# Nanobody design review: a Paramecium phospholipase/carboxylesterase/thioesterase domain-containing protein

The target is a phospholipase/carboxylesterase/thioesterase domain-containing protein from Paramecium.

Target sequence: MPFKFHKLKQFFMSAKPQNLDDGSLILNPKAAHKYSLIWMHGLGDTAYGFLDVFQQMPVVKAETKVLLLQAPQRAVTINMGMKFSSWFDIKVLKADANIDQFVQDFQKTVSMEEIEDSKKIITNYLDQEVKLVSAKNVFIGGFSQGCCMALETAFSYPQQLGGIVGLSGYLFPTTQINEFQKETPILLVHGEKDQMIPCNLSKISYQRLDNSKRQMFNLHVIPRMGHEVPMPVIKAMMDFFQNAQK

Starting nanobody, numbered sequentially along the chain: QVQLVESGGGSVQAGGSLRLSCAASGRTSRIFVVAWFRQAPGKERENVAVIFLLLGRTYYAESVKGRFTISRDNAKNTVYLQMNSLKPEDTAVYYCAARGLLTSSEPATKNKEYWGQGTQVTVSS

The predicted pose of the binder on its target:
Amino acid sequence: MPFKFHKLKQFFMSAKPQNLDDGSLILNPKAAHKYSLIWMHGLGDTAYGFLDVFQQMPVVKAETKVLLLQAPQRAVTINMGMKFSSWFDIKVLKADANIDQFVQDFQKTVSMEEIEDSKKIITNYLDQEVKLVSAKNVFIGGFSQGCCMALETAFSYPQQLGGIVGLSGYLFPTTQINEFQKETPILLVHGEKDQMIPCNLSKISYQRLDNSKRQMFNLHVIPRMGHEVPMPVIKAMMDFFQNAQK
Amino acid sequence: QVQLVESGGGSVQAGGSLRLSCAASGRTSRIFVVAWFRQAPGKERENVAVIFLLLGRTYYAESVKGRFTISRDNAKNTVYLQMNSLKPEDTAVYYCAARGLLTSSEPATKNKEYWGQGTQVTVSS
């Protein structure tokens, strides 16, 4: 116990992230840089929110640079206009998951302008990493609001990426799915009891993906799980990256 | 329809404490967020604290972090603002505000924002 606990603390300290001007964090690869992962946190969190996951757990290979992006400070309507980290404004929440209304009303329930602004930020990070390790070695993912942005950005990106990971989010009805990610591995995970983003809404949003020809498409619905990232989700990510980073 | 009524305001010496209450009545089951705002004379109204009722997450303005605590009592449909270490700069009318969930039949543009009448807090030096 003492040795393992001390080793774990030392591992954290020795893998200190590099801070960027926008508040984003870089975890440098522990070996020659071959892969990059761009990760977006959820509403009201920070770049630090998933730091311990990527430091403490062998989620990605040692050759992987991890970029934990920091969302800008924004006034958020459903949070009574208080400013905090957000990829895009959310203007309303609905009590029930009516799919037709979700599709019909979507552009009025969020800020489309802020989605586009955030997509530009994330795409700039993607472009930089693609120049370093090629697109097929660049991964993108996120949790909640960050999952939505990962999908929006990935499906608009004009080169095949290495993989896409979405946790507890959904595909925007407005996302224009391009052909470049047709063979890209995808992991999607959602809690059955998610009270923030109804599981049924999320599952139906993913039907627009052409699953008949995707070899590494995994949608996991975890029983009794809420809007959270417990160990089973971390294990699903570990399995995904072990297969996708071969 | 949701009605919000603030109480607990008053006068206090600097360094003192007050506890504000925001009692909600009406169709309160759809309220998902409650906030406290304040407005001093001649100044713009500012957000002080927010609580998301579903997950219990709280947020604070920098000027009140560590001194103010927002909390809830679900049984009483009441949200509280505990104000400690009060300063003369905290003098203001304090307002409770809330937002409600829309139903599937309601347009996304419908305003479900509710405001209380305000309660005066005066902190003397």

All structures and binding effects here are model predictions, so experiments might show something different.

Round 1. Against the target, the F32L and V50P variant is predicted to perform worse than the starting design. In the starting binder, F32 of CDR1 rests against target I78 and L93, and V50 of CDR2 against target N79 and M82. The variant has no reliable binding pose. Leucine gives up the aromatic ring and proline may distort the backbone, so either could be responsible.

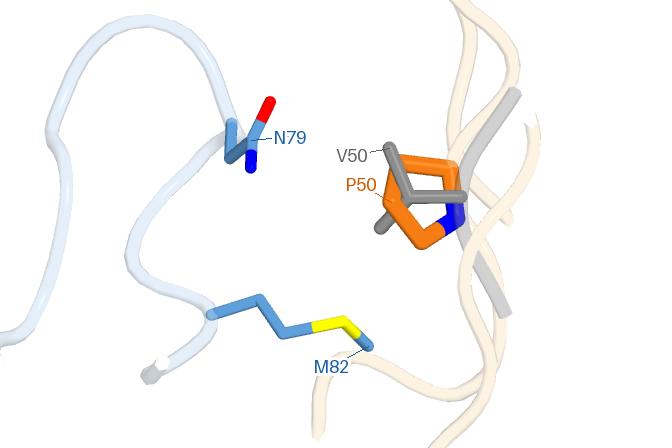
Binder edit V50P beside target N79 and M82, with the old side chain gray, the new one orange and target residues blue. Throughout, dashed lines are the polar contacts of just the one model drawn; a bond that most other predictions lack is treated as absent in the text.

Round 2. According to the prediction, S104D makes the binder much worse at holding the target. Binder S104, in CDR3, hydrogen-bonds to target D96 through both backbone and side chain and touches target N98. With aspartate there, no convincing complex emerges. A likely reason is that the edit puts a larger, negatively charged group next to the negative charge of D96.

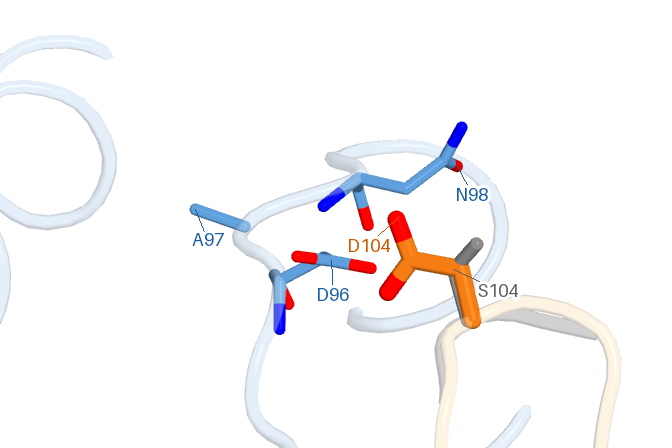
Binder edit S104D with target D96, A97 and N98.

Round 3. The short version for F32W with A35T: likely much worse binding. Both CDR1 positions make nonpolar contacts, F32 with target I78 and L93, and A35 with target M80. Both replacements add bulk, and the variant finds no dependable pose. Crowding is plausible, but it cannot be assigned to one site.

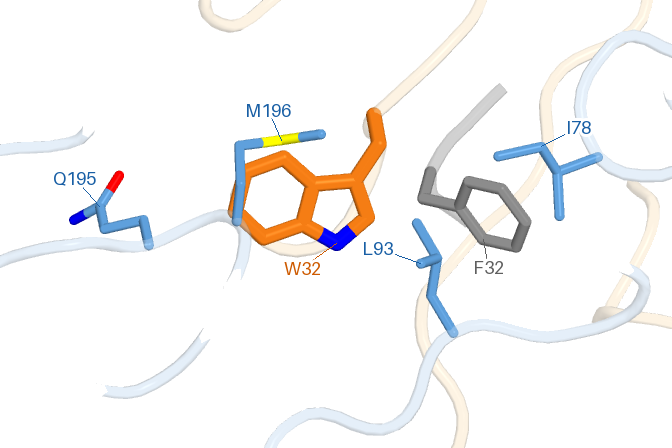
Binder edit F32W with target I78, L93, Q195 and M196.

Round 4. When Y59F is introduced into the starting design, predicted binding to the target improves. This CDR2 ring lies against target N79 and F84 both before and after, while nearby binder R57 gains a hydrogen bond to the backbone of target L43. The ring seems to do the useful work, and removing the hydroxyl may let it and its neighbors settle more comfortably. Y59F is carried forward.

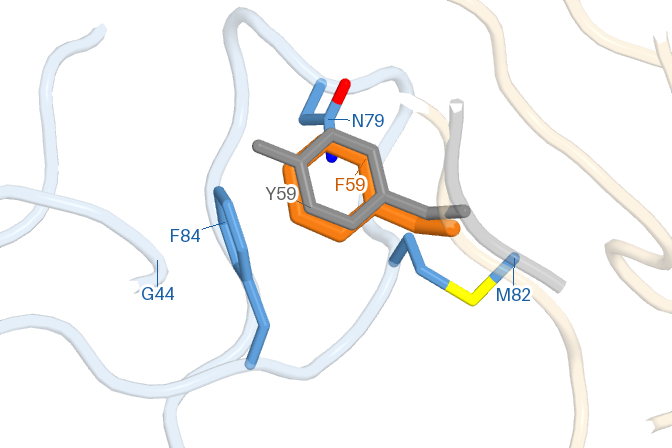
Binder edit Y59F with target G44, N79, M82 and F84.

Round 5. Given L101W and T103L, the variant is expected to fall far short of the best design so far in binding the target. In CDR3, L101 sits against target L93 and A95, whereas T103 only grazes target K94 and D96. The variant cannot be placed with confidence. Tryptophan may be too large for the leucine's site, although the change at 103 could also disturb the loop.

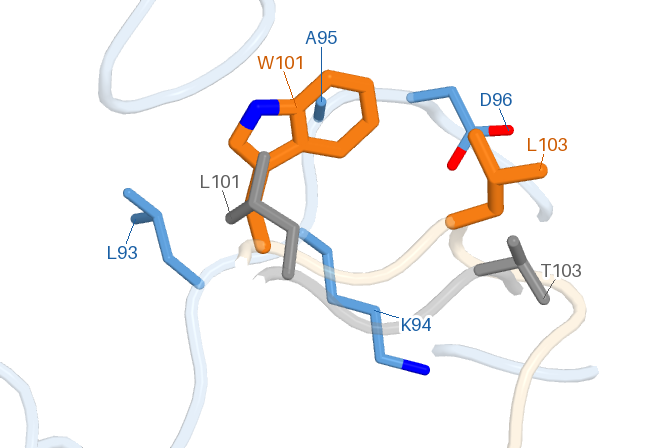
Binder edits L101W and T103L with target L93, K94, A95 and D96.

Round 6. Against the target, the F32Y and R99K variant is predicted to perform on par with the best design so far. Binder Y32 keeps the phenylalanine's contacts with target I78 and L93, and K99, in CDR3, lies against target M80 as the arginine does. Preserving the ring at one site and the long, positive side chain at the other probably explains the tolerance. The pair is not adopted.

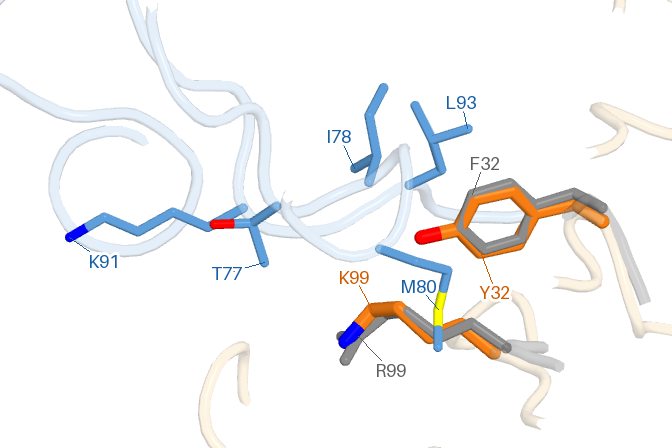
Binder edits R99K and F32Y with target T77, I78, M80, K91 and L93.

Round 7. According to the prediction, L55P with S104F makes the binder worse at holding the target. Beforehand, L55 of CDR2 touches target M196, and binder S104 hydrogen-bonds to target D96. Afterward the pose is uncertain. Proline may reshape CDR2, or phenylalanine may be too bulky for the polar site beside D96.

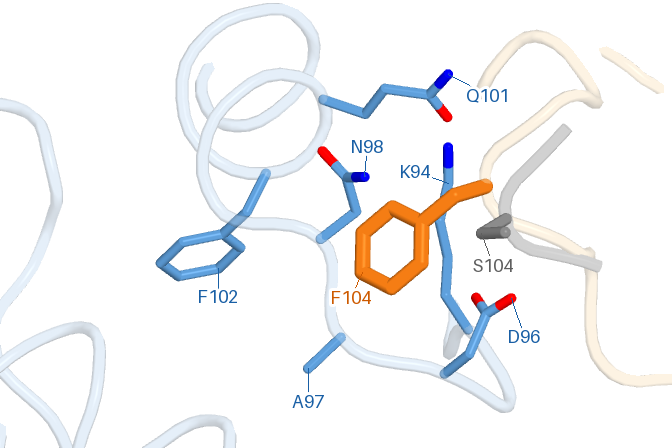
Binder edit S104F with target K94, D96, A97, N98, Q101 and F102.

Round 8. The short version for F32V with L101W: likely much worse binding. Binder F32 and L101 both touch target L93, with F32 also reaching I78 and L101 reaching A95. Shrinking one and enlarging the other leaves no trustworthy pose. L101W also features in round 5, which makes it suspect, but neither round tests it alone.

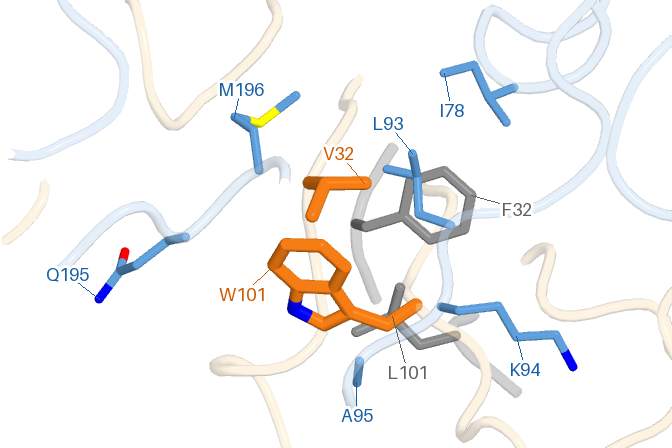
Binder edits L101W and F32V with target I78, L93, K94, A95, Q195 and M196.

Round 9. When R99K and S104A are introduced into the best design so far, predicted binding improves greatly. Binder K99 keeps the contact with target M80 and adds a hydrogen bond to the backbone of target T77. Position 104 trades its bonds to target D96 for backbone hydrogen bonds to target K94 and Q101. Elsewhere, binder N111 now touches target V92 and hydrogen-bonds to the backbone of L93, while binder E113 leaves target M80. CDR3 appears to reseat itself. R99K brings no gain alongside F32Y in round 6, which hints at a role for the alanine without isolating it. The serine hydroxyl is evidently dispensable here, so round 2 more likely reflects charge or size. Both edits are carried forward.

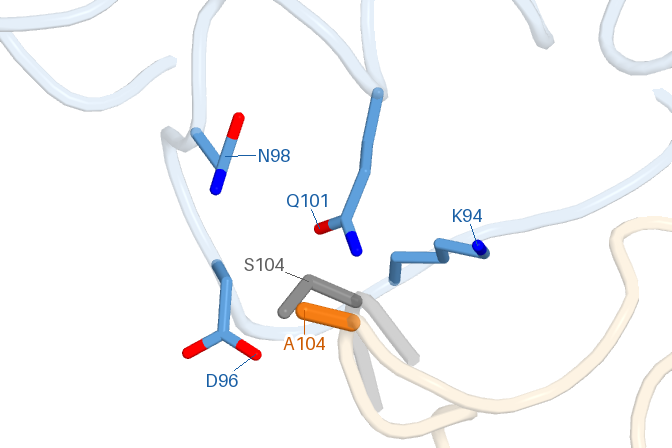
Binder edit S104A with target K94, D96, N98 and Q101.

Round 10. Given F52N and F59Y, the variant is expected to fall short of the best design so far in binding the target. In CDR2, position 52 exchanges ring packing on target I78 for a hydrogen bond to target N79, and Y59 keeps target F84 but loses N79. Binder K99 moves from target T77 and M80 to I78, and binder A104 loses its bond to target Q101. Binder V33 and A97 gain contacts with target N79 and M80, respectively. These gains apparently do not repay the losses, though restoring the tyrosine may itself explain the decline, given round 4.

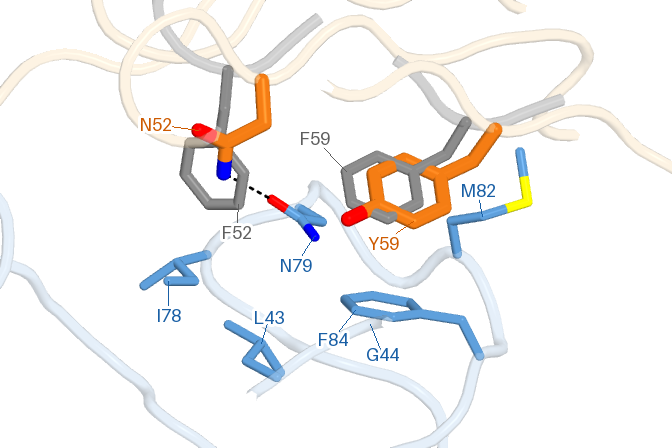
Binder edits F59Y and F52N with target L43, G44, I78, N79, M82 and F84.

Round 11. Against the target, the N111F variant is predicted to perform far worse than the best design so far. Binder N111, in CDR3, touches target V92 and hydrogen-bonds to the backbone of target L93. With phenylalanine, no credible pose remains. The ring cannot make that bond and needs more room, which suggests that this site wants a compact polar group despite its hydrophobic neighbors.

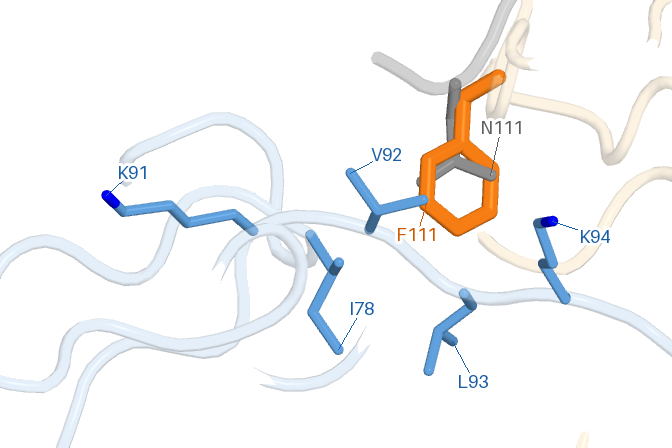
Binder edit N111F, laid onto the earlier design's pose, with target I78, K91, V92, L93 and K94.

Round 12. According to the prediction, F59M with T109I makes the binder much worse at holding the target. Binder F59 lies against target N79 and F84, while T109, in CDR3, just brushes target V92. The variant has no well-defined pose. Flexible methionine may be a poor substitute for a flat ring, but an effect of isoleucine on CDR3 cannot be excluded.

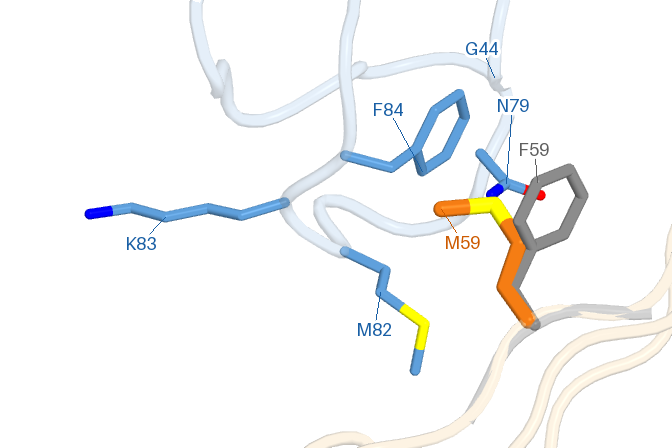
Binder edit F59M, laid onto the earlier design's pose, with target G44, N79, M82, K83 and F84.

Round 13. The short version for F32M with E106I: likely much worse binding. Binder F32 covers target I78 and L93, and the backbone of E106, in CDR3, hydrogen-bonds to target K94. The variant's placement is unreliable. Isoleucine could keep a backbone bond in principle, but its branching may alter the loop. Among the replacements for F32, only tyrosine retains a clear pose, suggesting a preference for a single aromatic ring, though each comes with a second edit.

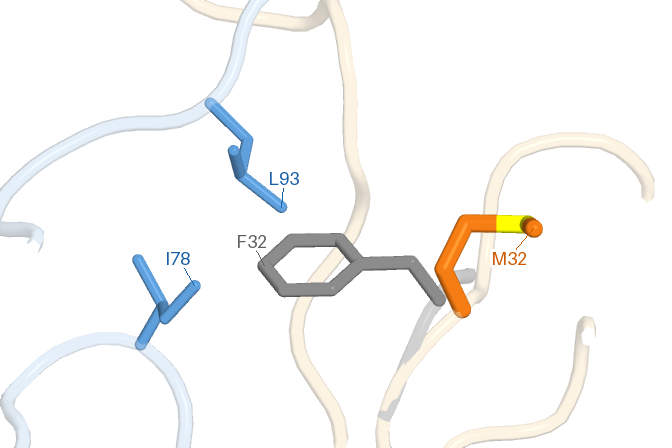
Binder edit F32M, laid onto the earlier design's pose, with target I78 and L93.

Round 14. When L102A and S105D are introduced into the best design so far, predicted binding improves. In CDR3, A102 gives up the leucine's contact with target V92 but still touches K94 and keeps the backbone-to-backbone hydrogen bonds with L93 and A95. Binder S105 only skims target Q101, and D105 has no lasting target contact. Binder V50, F59 and L101 gain contacts with target M80, M82 and K94, respectively, while framework F37 leaves M80 and binder A104 loses its bonds to target K94 and Q101. Position 102 seems to matter mainly for its backbone, but these mixed changes do not clearly explain the gain. Both edits are carried forward.

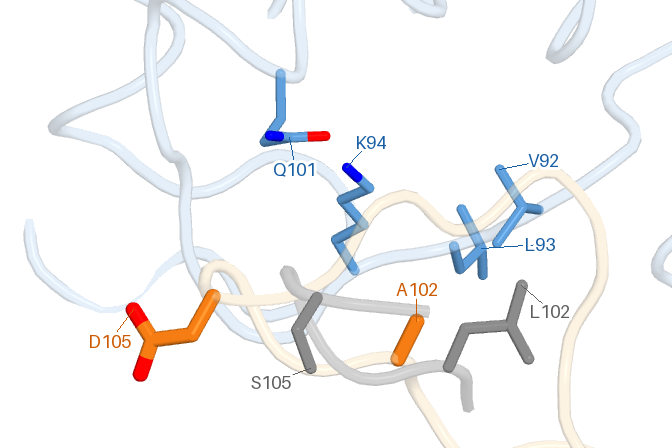
Binder edits L102A and S105D with target V92, L93, K94 and Q101.

Round 15. Given F52N and F59Y in this updated background, the variant is expected to bind less well than the best design so far. Binder F52 reaches target I78, N79 and M196, whereas N52 only hydrogen-bonds to N79. Y59 keeps target F84 and picks up G44, but loses N79 and M82. Binder R57 swaps a hydrogen bond to the backbone of target G44 for a salt bridge with target D45, and F37 replaces V50 against target M80. As in round 10, new polar bonds seem not to make up for lost ring packing, and the edits cannot be separated.

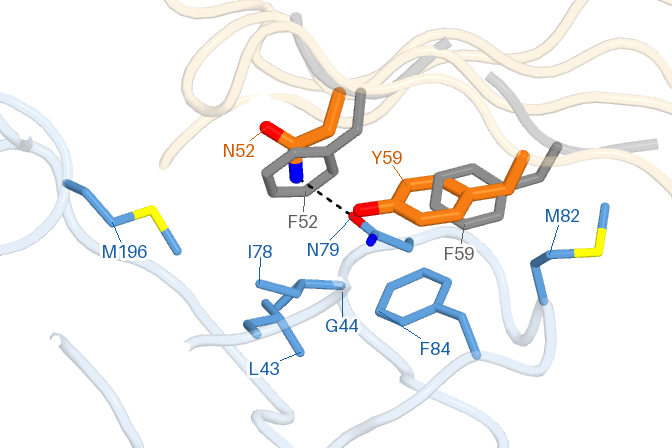
Binder edits F59Y and F52N with target L43, G44, I78, N79, M82, F84 and M196.

The best design overall is that of round 14, carrying Y59F, R99K, L102A, S104A and S105D. It has a confidently modelled interface and is predicted to bind far better than the starting design.

Final sequence: QVQLVESGGGSVQAGGSLRLSCAASGRTSRIFVVAWFRQAPGKERENVAVIFLLLGRTFYAESVKGRFTISRDNAKNTVYLQMNSLKPEDTAVYYCAAKGLATADEPATKNKEYWGQGTQVTVSS

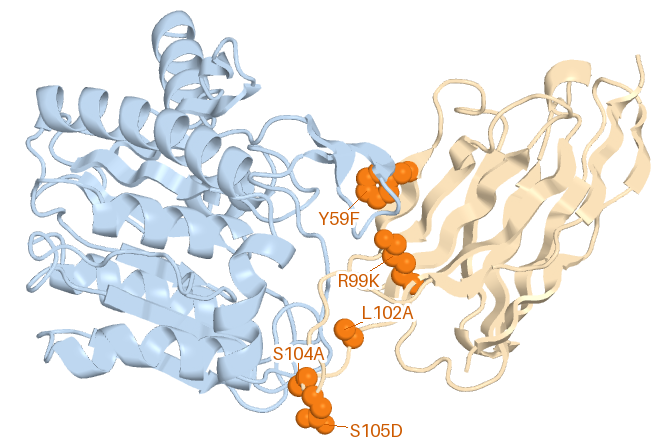
The whole final complex, with the target pale blue, the binder pale orange and side chains that differ from the start as orange spheres.

The predictions favor a binder that grips two neighboring stretches of the target. Along target T77 to F84, they favor mostly nonpolar packing: binder V33, A35 and V50 around M80, a single aromatic ring at 32 against I78 and L93, and phenylalanines at 52 and 59 flanking N79. Framework N47 and CDR3 K99 add hydrogen bonds to the target backbone. Along target V92 to N98, they favor backbone pairing and modest side chains: leucine at binder 101, alanine at 102 and 104, and asparagine at 111.

The clearest things to avoid, each tested alone, are aspartate at binder 104, phenylalanine at 111 and tyrosine in place of F59. Paired edits argue more tentatively against tryptophan at 32 or 101, nonaromatic residues at 32, 52 or 59, a bulky ring at 104, and proline at 50 or 55.